Mutations in a minibinder designed against a ribonuclease P protein

The starting design was a 63-residue minibinder that laid two helices, followed by an acidic tail, against the ribonuclease P protein component of Candidatus Kaiserbacteria bacterium. All structures and binding outcomes here were computed, and none came from an assay.

Target sequence: MFKKSNRLSKSEFSEYFRTGNKKHFPHLTIIRSKEEEKTKVSVVVGKKVAKSAVRRNTLRRRVYAVLKKLDTPTNPLGVLIVVLKPSFNSLTRKTAEEFVQESIAEVVKGA

Starting binder sequence: QSEKEAIIAFFETQLSIISNFIRNNFGRLSPPALQYLLDIKDVIEAFLDLLRGDDDEEEEESQ

Backbone model:
């Protein structure tokens, strides 16, 4: 899990919504701003994805775990917001984790 | 508190703008253009869900 200092504040959501590079995938949207010296990540799971707060927290933890593995000192994530779409909730744990890894890899490569 | 309310108002305005645009141009948008706008609308709605905290057991408001 990321520390509080590595999660976005409320004002940062509006800032990066305006200025961040958005890439839409079938099961999630990624908003990213490349930052060489900081990591700020948030996983956003709206009520449309799952009615149960417990389920939304499970999905958030699942995605954060993948992001933690991908964030390295030599290749920091930068500022990254991952917004889940409703279809993400239908994926198995393994498929969801693989999809997140592949989506982040594509965004980080800049392709 | 009032900064939080200002941020919520910003996203509420964005939601209104995009929703009205989709509604007013329904049937004139290509499938890719419509999907893009719906994806943006979904992001705004998700952010509002997070910011309002109405139905969430939020992890630590102060954190």
């Amino acid at each position: 899990m990321f520390k509080k200092s590595n999660r976005l504040s409320k004002s940062e959501f509006s800032e990066y919504f305006r200025t961040g590079n958005k890439k839409h995938f079938p099961h999630l949207t990624i908003i990213r701003s490349k930052e060489e010296e900081k990591t700020k990540v948030s996983v956003v799971v709206g009520k449309k994805v799952a009615k149960s707060a417990v389920r939304r927290n499970t999905l958030r933890r699942r995605v954060y775990a993948v992001l933690k593995k991908l964030d390295t000192p030599t290749n920091p994530l930068g500022v990254l917001i991952v917004v889940l779409k409703p279809s993400f909730n239908s994926l198995t744990r393994k498929t969801a984790e693989e999809f997140v890894q592949e989506s982040i890899a594509e965004v980080v490569k800049g392709a | 508190q009032s900064e939080k309310e200002a941020i919520i108002a910003f996203f509420e305005t964005q939601l209104s703008i995009i929703s009205n645009f989709i509604r007013n141009n329904f049937g004139r948008l290509s499938p890719p253009a419509l999907q893009y706008l719906l994806d943006i609308k979904d992001v705004i709605e998700a952010f509002l869900d997070l910011l309002r905290g109405d139905d969430d057991e939020e992890e630590e408001e102060s954190q």

Binder helix 1 lay along the target helix spanning K10 to R18. Helix 2 covered the target's F13, F17 and neighboring strands, and its acidic side chains paired with target K48 and K85. Each mutant was made from, and compared with, the best design so far, called the template. Mutated positions always belong to the binder.

(1) The first mutant changed F to L at position 11, D to E at 39 and D to M at 56. F11 had rested on target F13, S14 and F17, while D39 and D56 had formed salt bridges with target K85 and R56, respectively. Together, the mutations appeared to leave predicted affinity far lower. No reliable pose emerged, so the cause could not be traced.

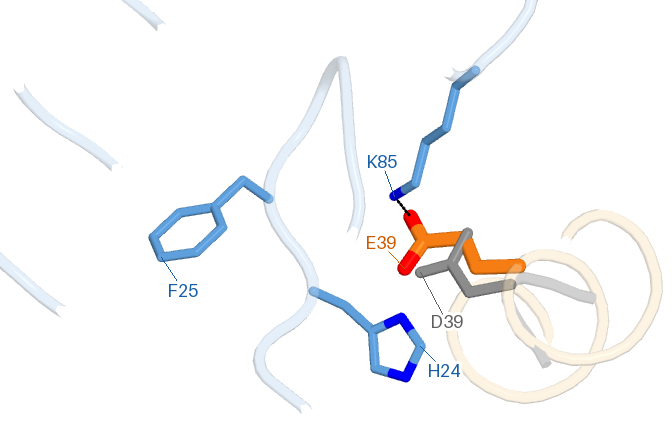
D to E at position 39 near target H24, F25 and K85, with the old side chain gray, the new one orange and target residues blue. The close-ups each come from a single predicted structure, whose polar contacts are dashed; the description keeps to bonds found in a majority of the models.

(2) F to Q at position 10 was combined with D to E at 39. F10 had lain against target S14, F17 and R18, and D39 against target H24 and K85. In silico, the pair lowered affinity. E39 kept the salt bridge and hydrogen-bonded to target H24, but Q10 offered only a hydrogen bond to target S14. Binder I40 and F47 also left target F17, suggesting that poorer coverage of this ring was costly.

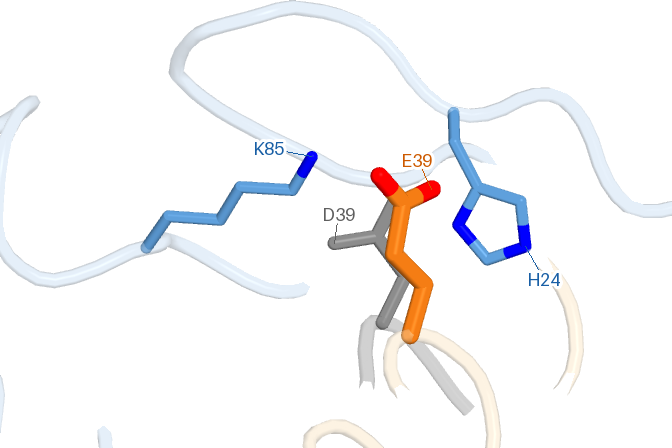
D to E at position 39, with target H24 and K85.

(3) This mutant changed F to L at position 11, L to M at 50 and S to D at 62. F11 and L50 had both touched target F13, whereas S62 had no stable partner. A binder carrying all three was expected to lose affinity. L11 only grazed target F17, and M50 kept target V44 but not F13, so thinner hydrophobic packing was the likely cause.

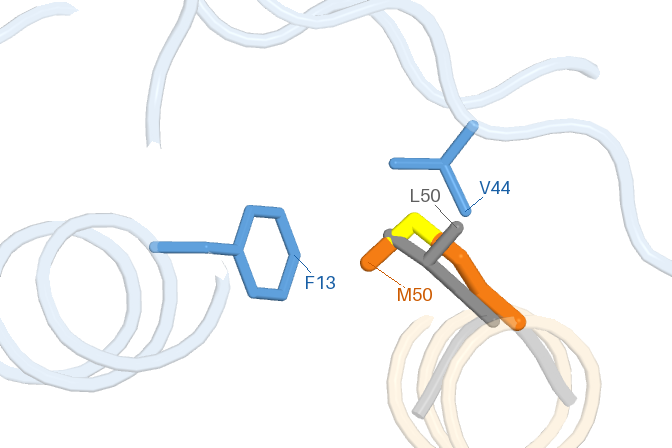
L to M at position 50, with target F13 and V44.

(4) I to Q at position 7 accompanied S to D at 62. I7 had rested on target K10 and S11. In the model, the binder became neither more nor less sticky toward the target, and the template was retained. Q7 kept both contacts and hydrogen-bonded to target S11 and S14, while D62 reached target K4. The binder's own K4 left target K10, so gains and losses may have canceled.

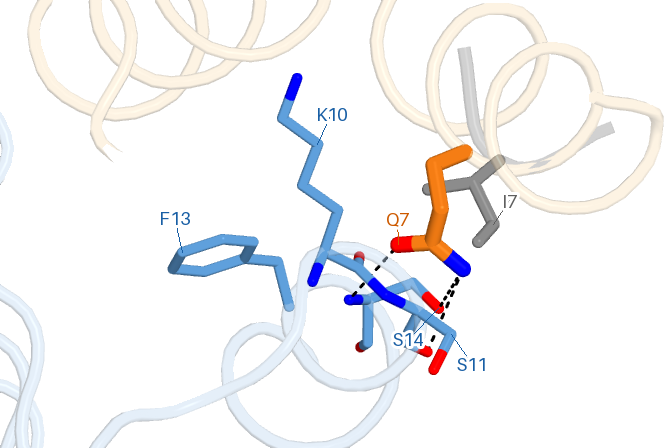
I to Q at position 7, with target K10, S11, F13 and S14.

(5) F to N at position 10 was paired with A to Q at 46. F10 had covered target S14, F17 and R18, and A46 had just brushed target V44, G46 and V83. The pair amounted to a predicted downgrade in binding. The pose shifted, with Q46 hydrogen-bonding to the target backbone at G46 and L84 and N10 holding no lasting contact. The new bonds apparently could not offset the missing ring.

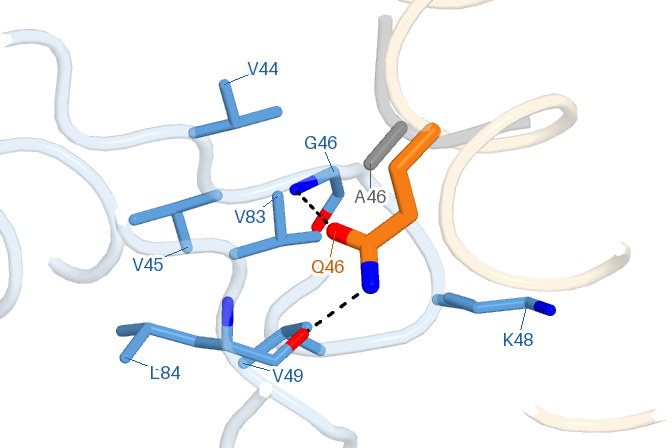
A to Q at position 46, with target G46, K48, V83 and L84.

(6) The mutations were F to Y at position 11 and L to E at 51. F11 had met target F13, S14 and F17, and L51 had leaned on target K10. Calculations indicated that the pair strongly disfavored complex formation. No dependable pose was found, but both mutations may have brought polar groups into a largely nonpolar contact.

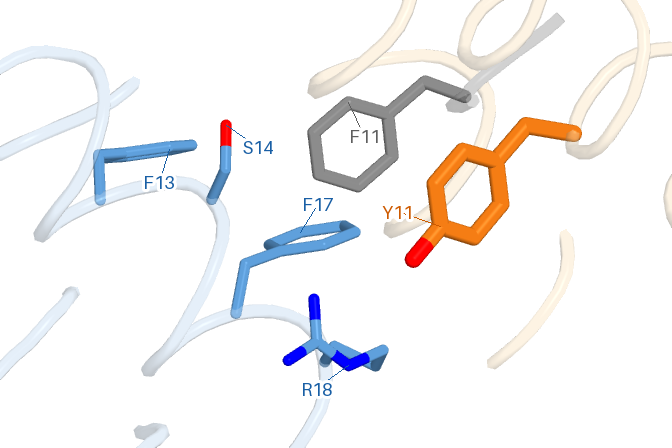
F to Y at position 11, with target F13, S14, F17 and R18.

(7) This mutant changed D to R at position 39, E to Y at 45 and L to I at 51. The two acids had paired with target K85 and K48, and L51 had touched target K10. The combination seemed to leave modelled affinity much lower. The binder could not be placed with confidence, plausibly because two salt bridges were removed and an arginine was set near a lysine.

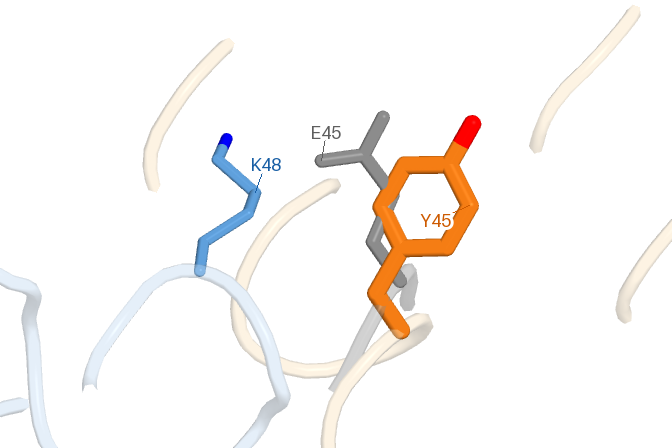
E to Y at position 45 near target K48, with the mutant laid onto the template's pose.

(8) D to G at position 39 came with I to L at 44 and A to E at 46. On the target, D39 had engaged H24 and K85, I44 had touched F17, and A46 had skimmed V44, G46 and V83. In silico, affinity dropped sharply, and no trustworthy pose remained. Glycine may have loosened the helix, and glutamate may have fitted poorly beside the valines.

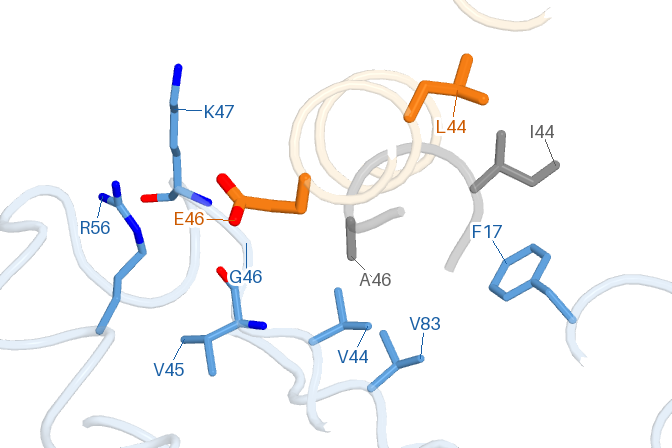
A to E at position 46 and I to L at 44, with target F17, V44, G46 and V83.

(9) The mutations were E to M at position 3, E to V at 59 and E to A at 60. E3 and E59 had only grazed target S11 and N57, respectively, and E60 had no stable partner. With these mutations, affinity was predicted to rise, and the mutant became the template. None of the new residues held a steady contact, and binder F47 left target I31, so the contacts did not explain the gain.

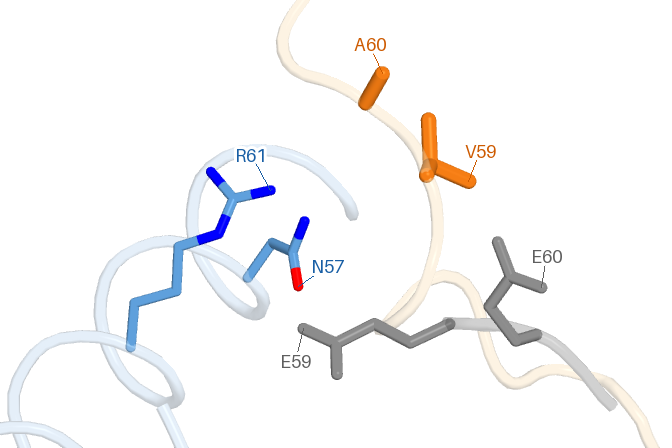
E to V at position 59 and E to A at 60 near target N57 and R61, with the old binder laid onto the new pose.

(10) D to N at position 39 was joined by I to T at 40. D39 had paired with target K85, and I40 had spanned target F17, K22 and H24. The pair rendered the modelled binder less sticky. N39 still touched target H24 but lost the salt bridge, and T40 kept only target F17. Either loss could have been responsible.

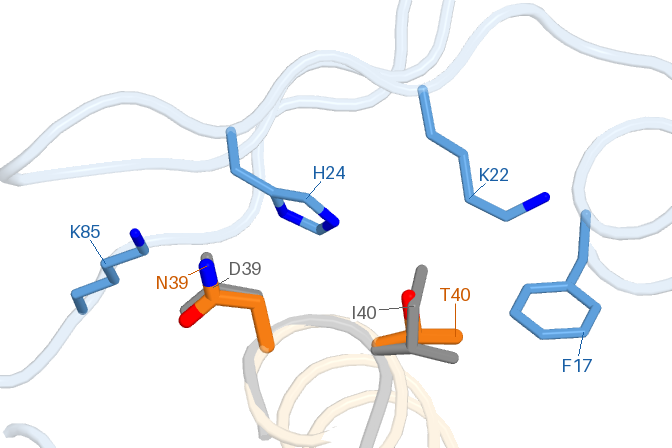
I to T at position 40 and D to N at 39, with target F17, K22, H24 and K85.

(11) This mutant changed F to V at position 47 and L to D at 51. F47 had nestled among target F13, F17, V44, I81 and V83, with L51 against target K10. The result was a large predicted downgrade in binding, without a reliable pose. Valine probably underfilled the hydrophobic patch, though its effect could not be separated from that of the aspartate.

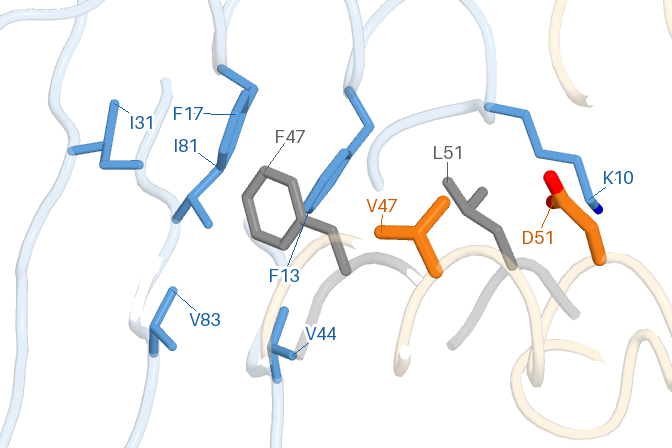
F to V at position 47 and L to D at 51, with target K10, F13, F17, V44, I81 and V83.

(12) L to Y at position 51 was combined with E to A at 58 and S to D at 62. L51 had rested on target K10, E58 had brushed target R7, and S62 had been unengaged. Calculations showed complex formation to be strongly disfavored. Y51 touched target K10 and F13 and made backbone hydrogen bonds, A58 had no partner, and D62 grazed target R7. Binder K4, I7 and F10 each lost a contact, suggesting that the bulky tyrosine disturbed helix 1.

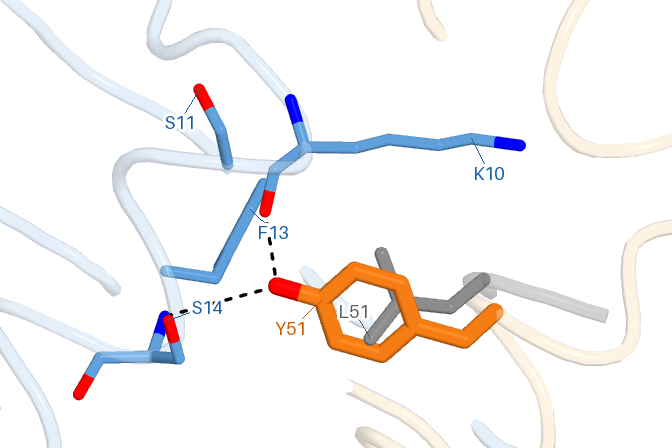
L to Y at position 51, with target K10, S11, F13 and S14.

(13) E to Y at position 57 accompanied E to N at 58. E57 had lacked a steady partner, and E58 had lightly touched target R7. The pair appeared to leave predicted affinity lower. Y57 nonetheless lay against target R7 and R60 and hydrogen-bonded to target S42 and Y64, while N58 held no contact. Losing two negative charges near arginines may have outweighed those gains.

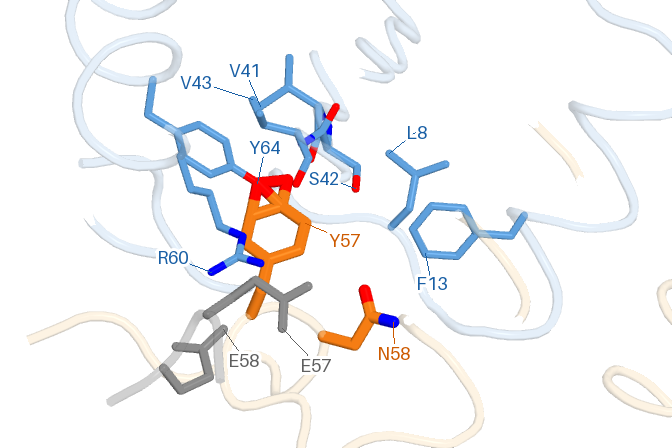
E to Y at position 57 and E to N at 58 near target S42, R60 and Y64, with the old binder laid onto the new pose.

(14) The mutations were E to D at position 57 and S to D at 62, where neither residue had held a stable contact. In silico, they raised affinity, and both were carried into the template. D57 brushed target K4 and R7, and D62 hydrogen-bonded to target S9 and S11. Binder D55, V59 and A60 also gained contacts, suggesting a better-seated tail. D62 had appeared in mutants that did not improve, so any benefit from it may have been masked there or have required this tail sequence.

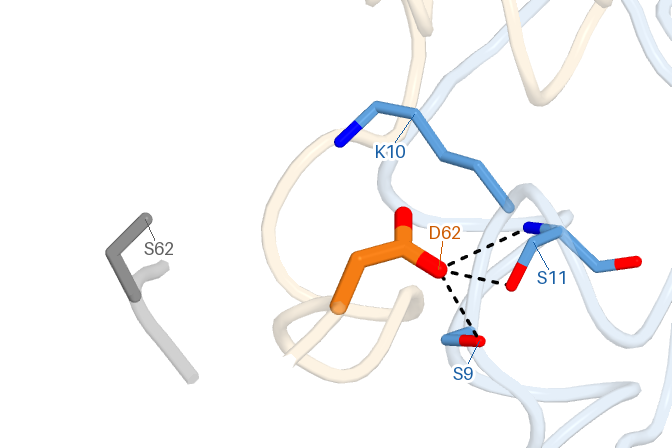
S to D at position 62 near target S9, K10 and S11, with the old binder laid onto the new pose.

(15) This mutant changed I to T at position 40, G to N at 53 and E to A at 58. I40 had spanned target F17, K22 and H24, G53 had been unengaged, and E58 had formed salt bridges with target R7 and R60 in the new template. Affinity was expected to fall steeply with these mutations. T40 hydrogen-bonded to target H24 and N53 touched target K47, but A58 merely grazed the arginines, and binder D55 lost target R60. The lost salt bridges probably contributed, although binder D56 formed a new one.

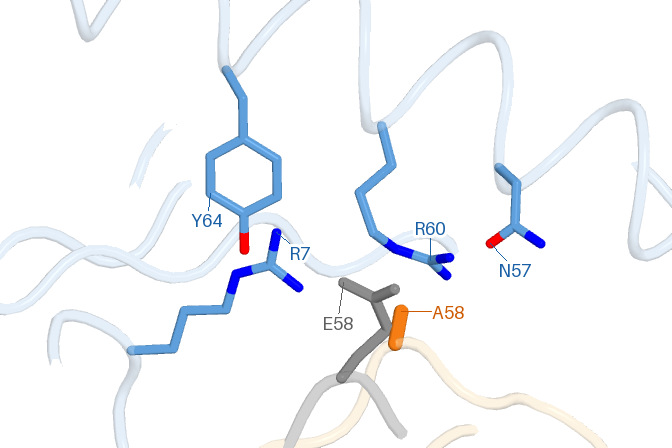
E to A at position 58, with target R7, N57, R60 and Y64.

(16) I to F at position 40 came with I to Y at 44 and A to E at 46. Both isoleucines had touched target F17, and A46 had skimmed target V44, G46 and V83. The modelled binder became far less sticky and had no dependable pose. The added rings may have crowded target F17, and glutamate at 46 was again suspect, though never tested alone.

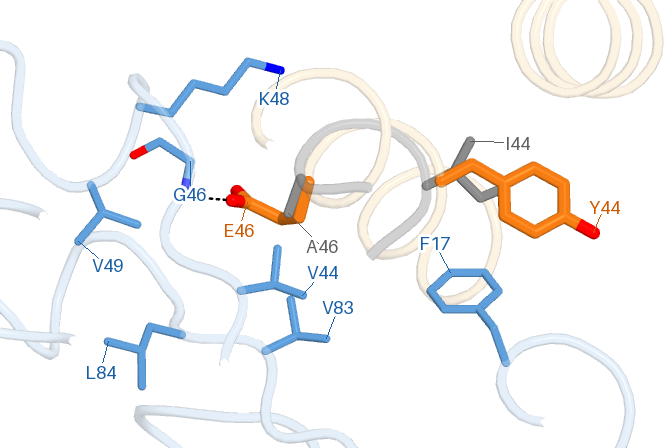
A to E at position 46 and I to Y at 44, with target F17, V44, G46 and V83.

The best design was mutant 14, which carried M3, D57, V59, A60 and D62. Its predicted binding was far better than that of the starting design, and its interface was modelled with confidence.

Final binder sequence: QSMKEAIIAFFETQLSIISNFIRNNFGRLSPPALQYLLDIKDVIEAFLDLLRGDDDDEVAEDQ

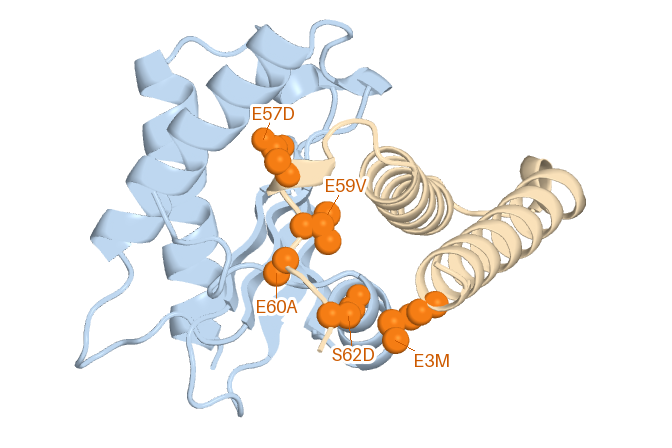
The final complex, with the target pale blue, the binder pale orange and side chains that differ from the start as orange spheres.

Overall, the predictions favored a hydrophobic core over target F13, F17 and the adjacent strands: phenylalanine at binder positions 10, 11 and 47, aliphatic side chains at 40, 43, 44, 50 and 51, and a small residue at 46. Around it, they favored acids at 39, 42 and 45 facing target K85 and K48. In the preferred tail, D54, D55 and E58 met target K47, R56, R60 and R7, while V59, A60 and D62 lay along the target's N-terminal segment. Position 7 appeared to tolerate glutamine. Because mutations always came in groups, single-residue preferences remained inferences. The patterns to avoid were shrinking the core rings, adding bulk or polarity to the core, and removing acids that paired with the target's lysines and arginines.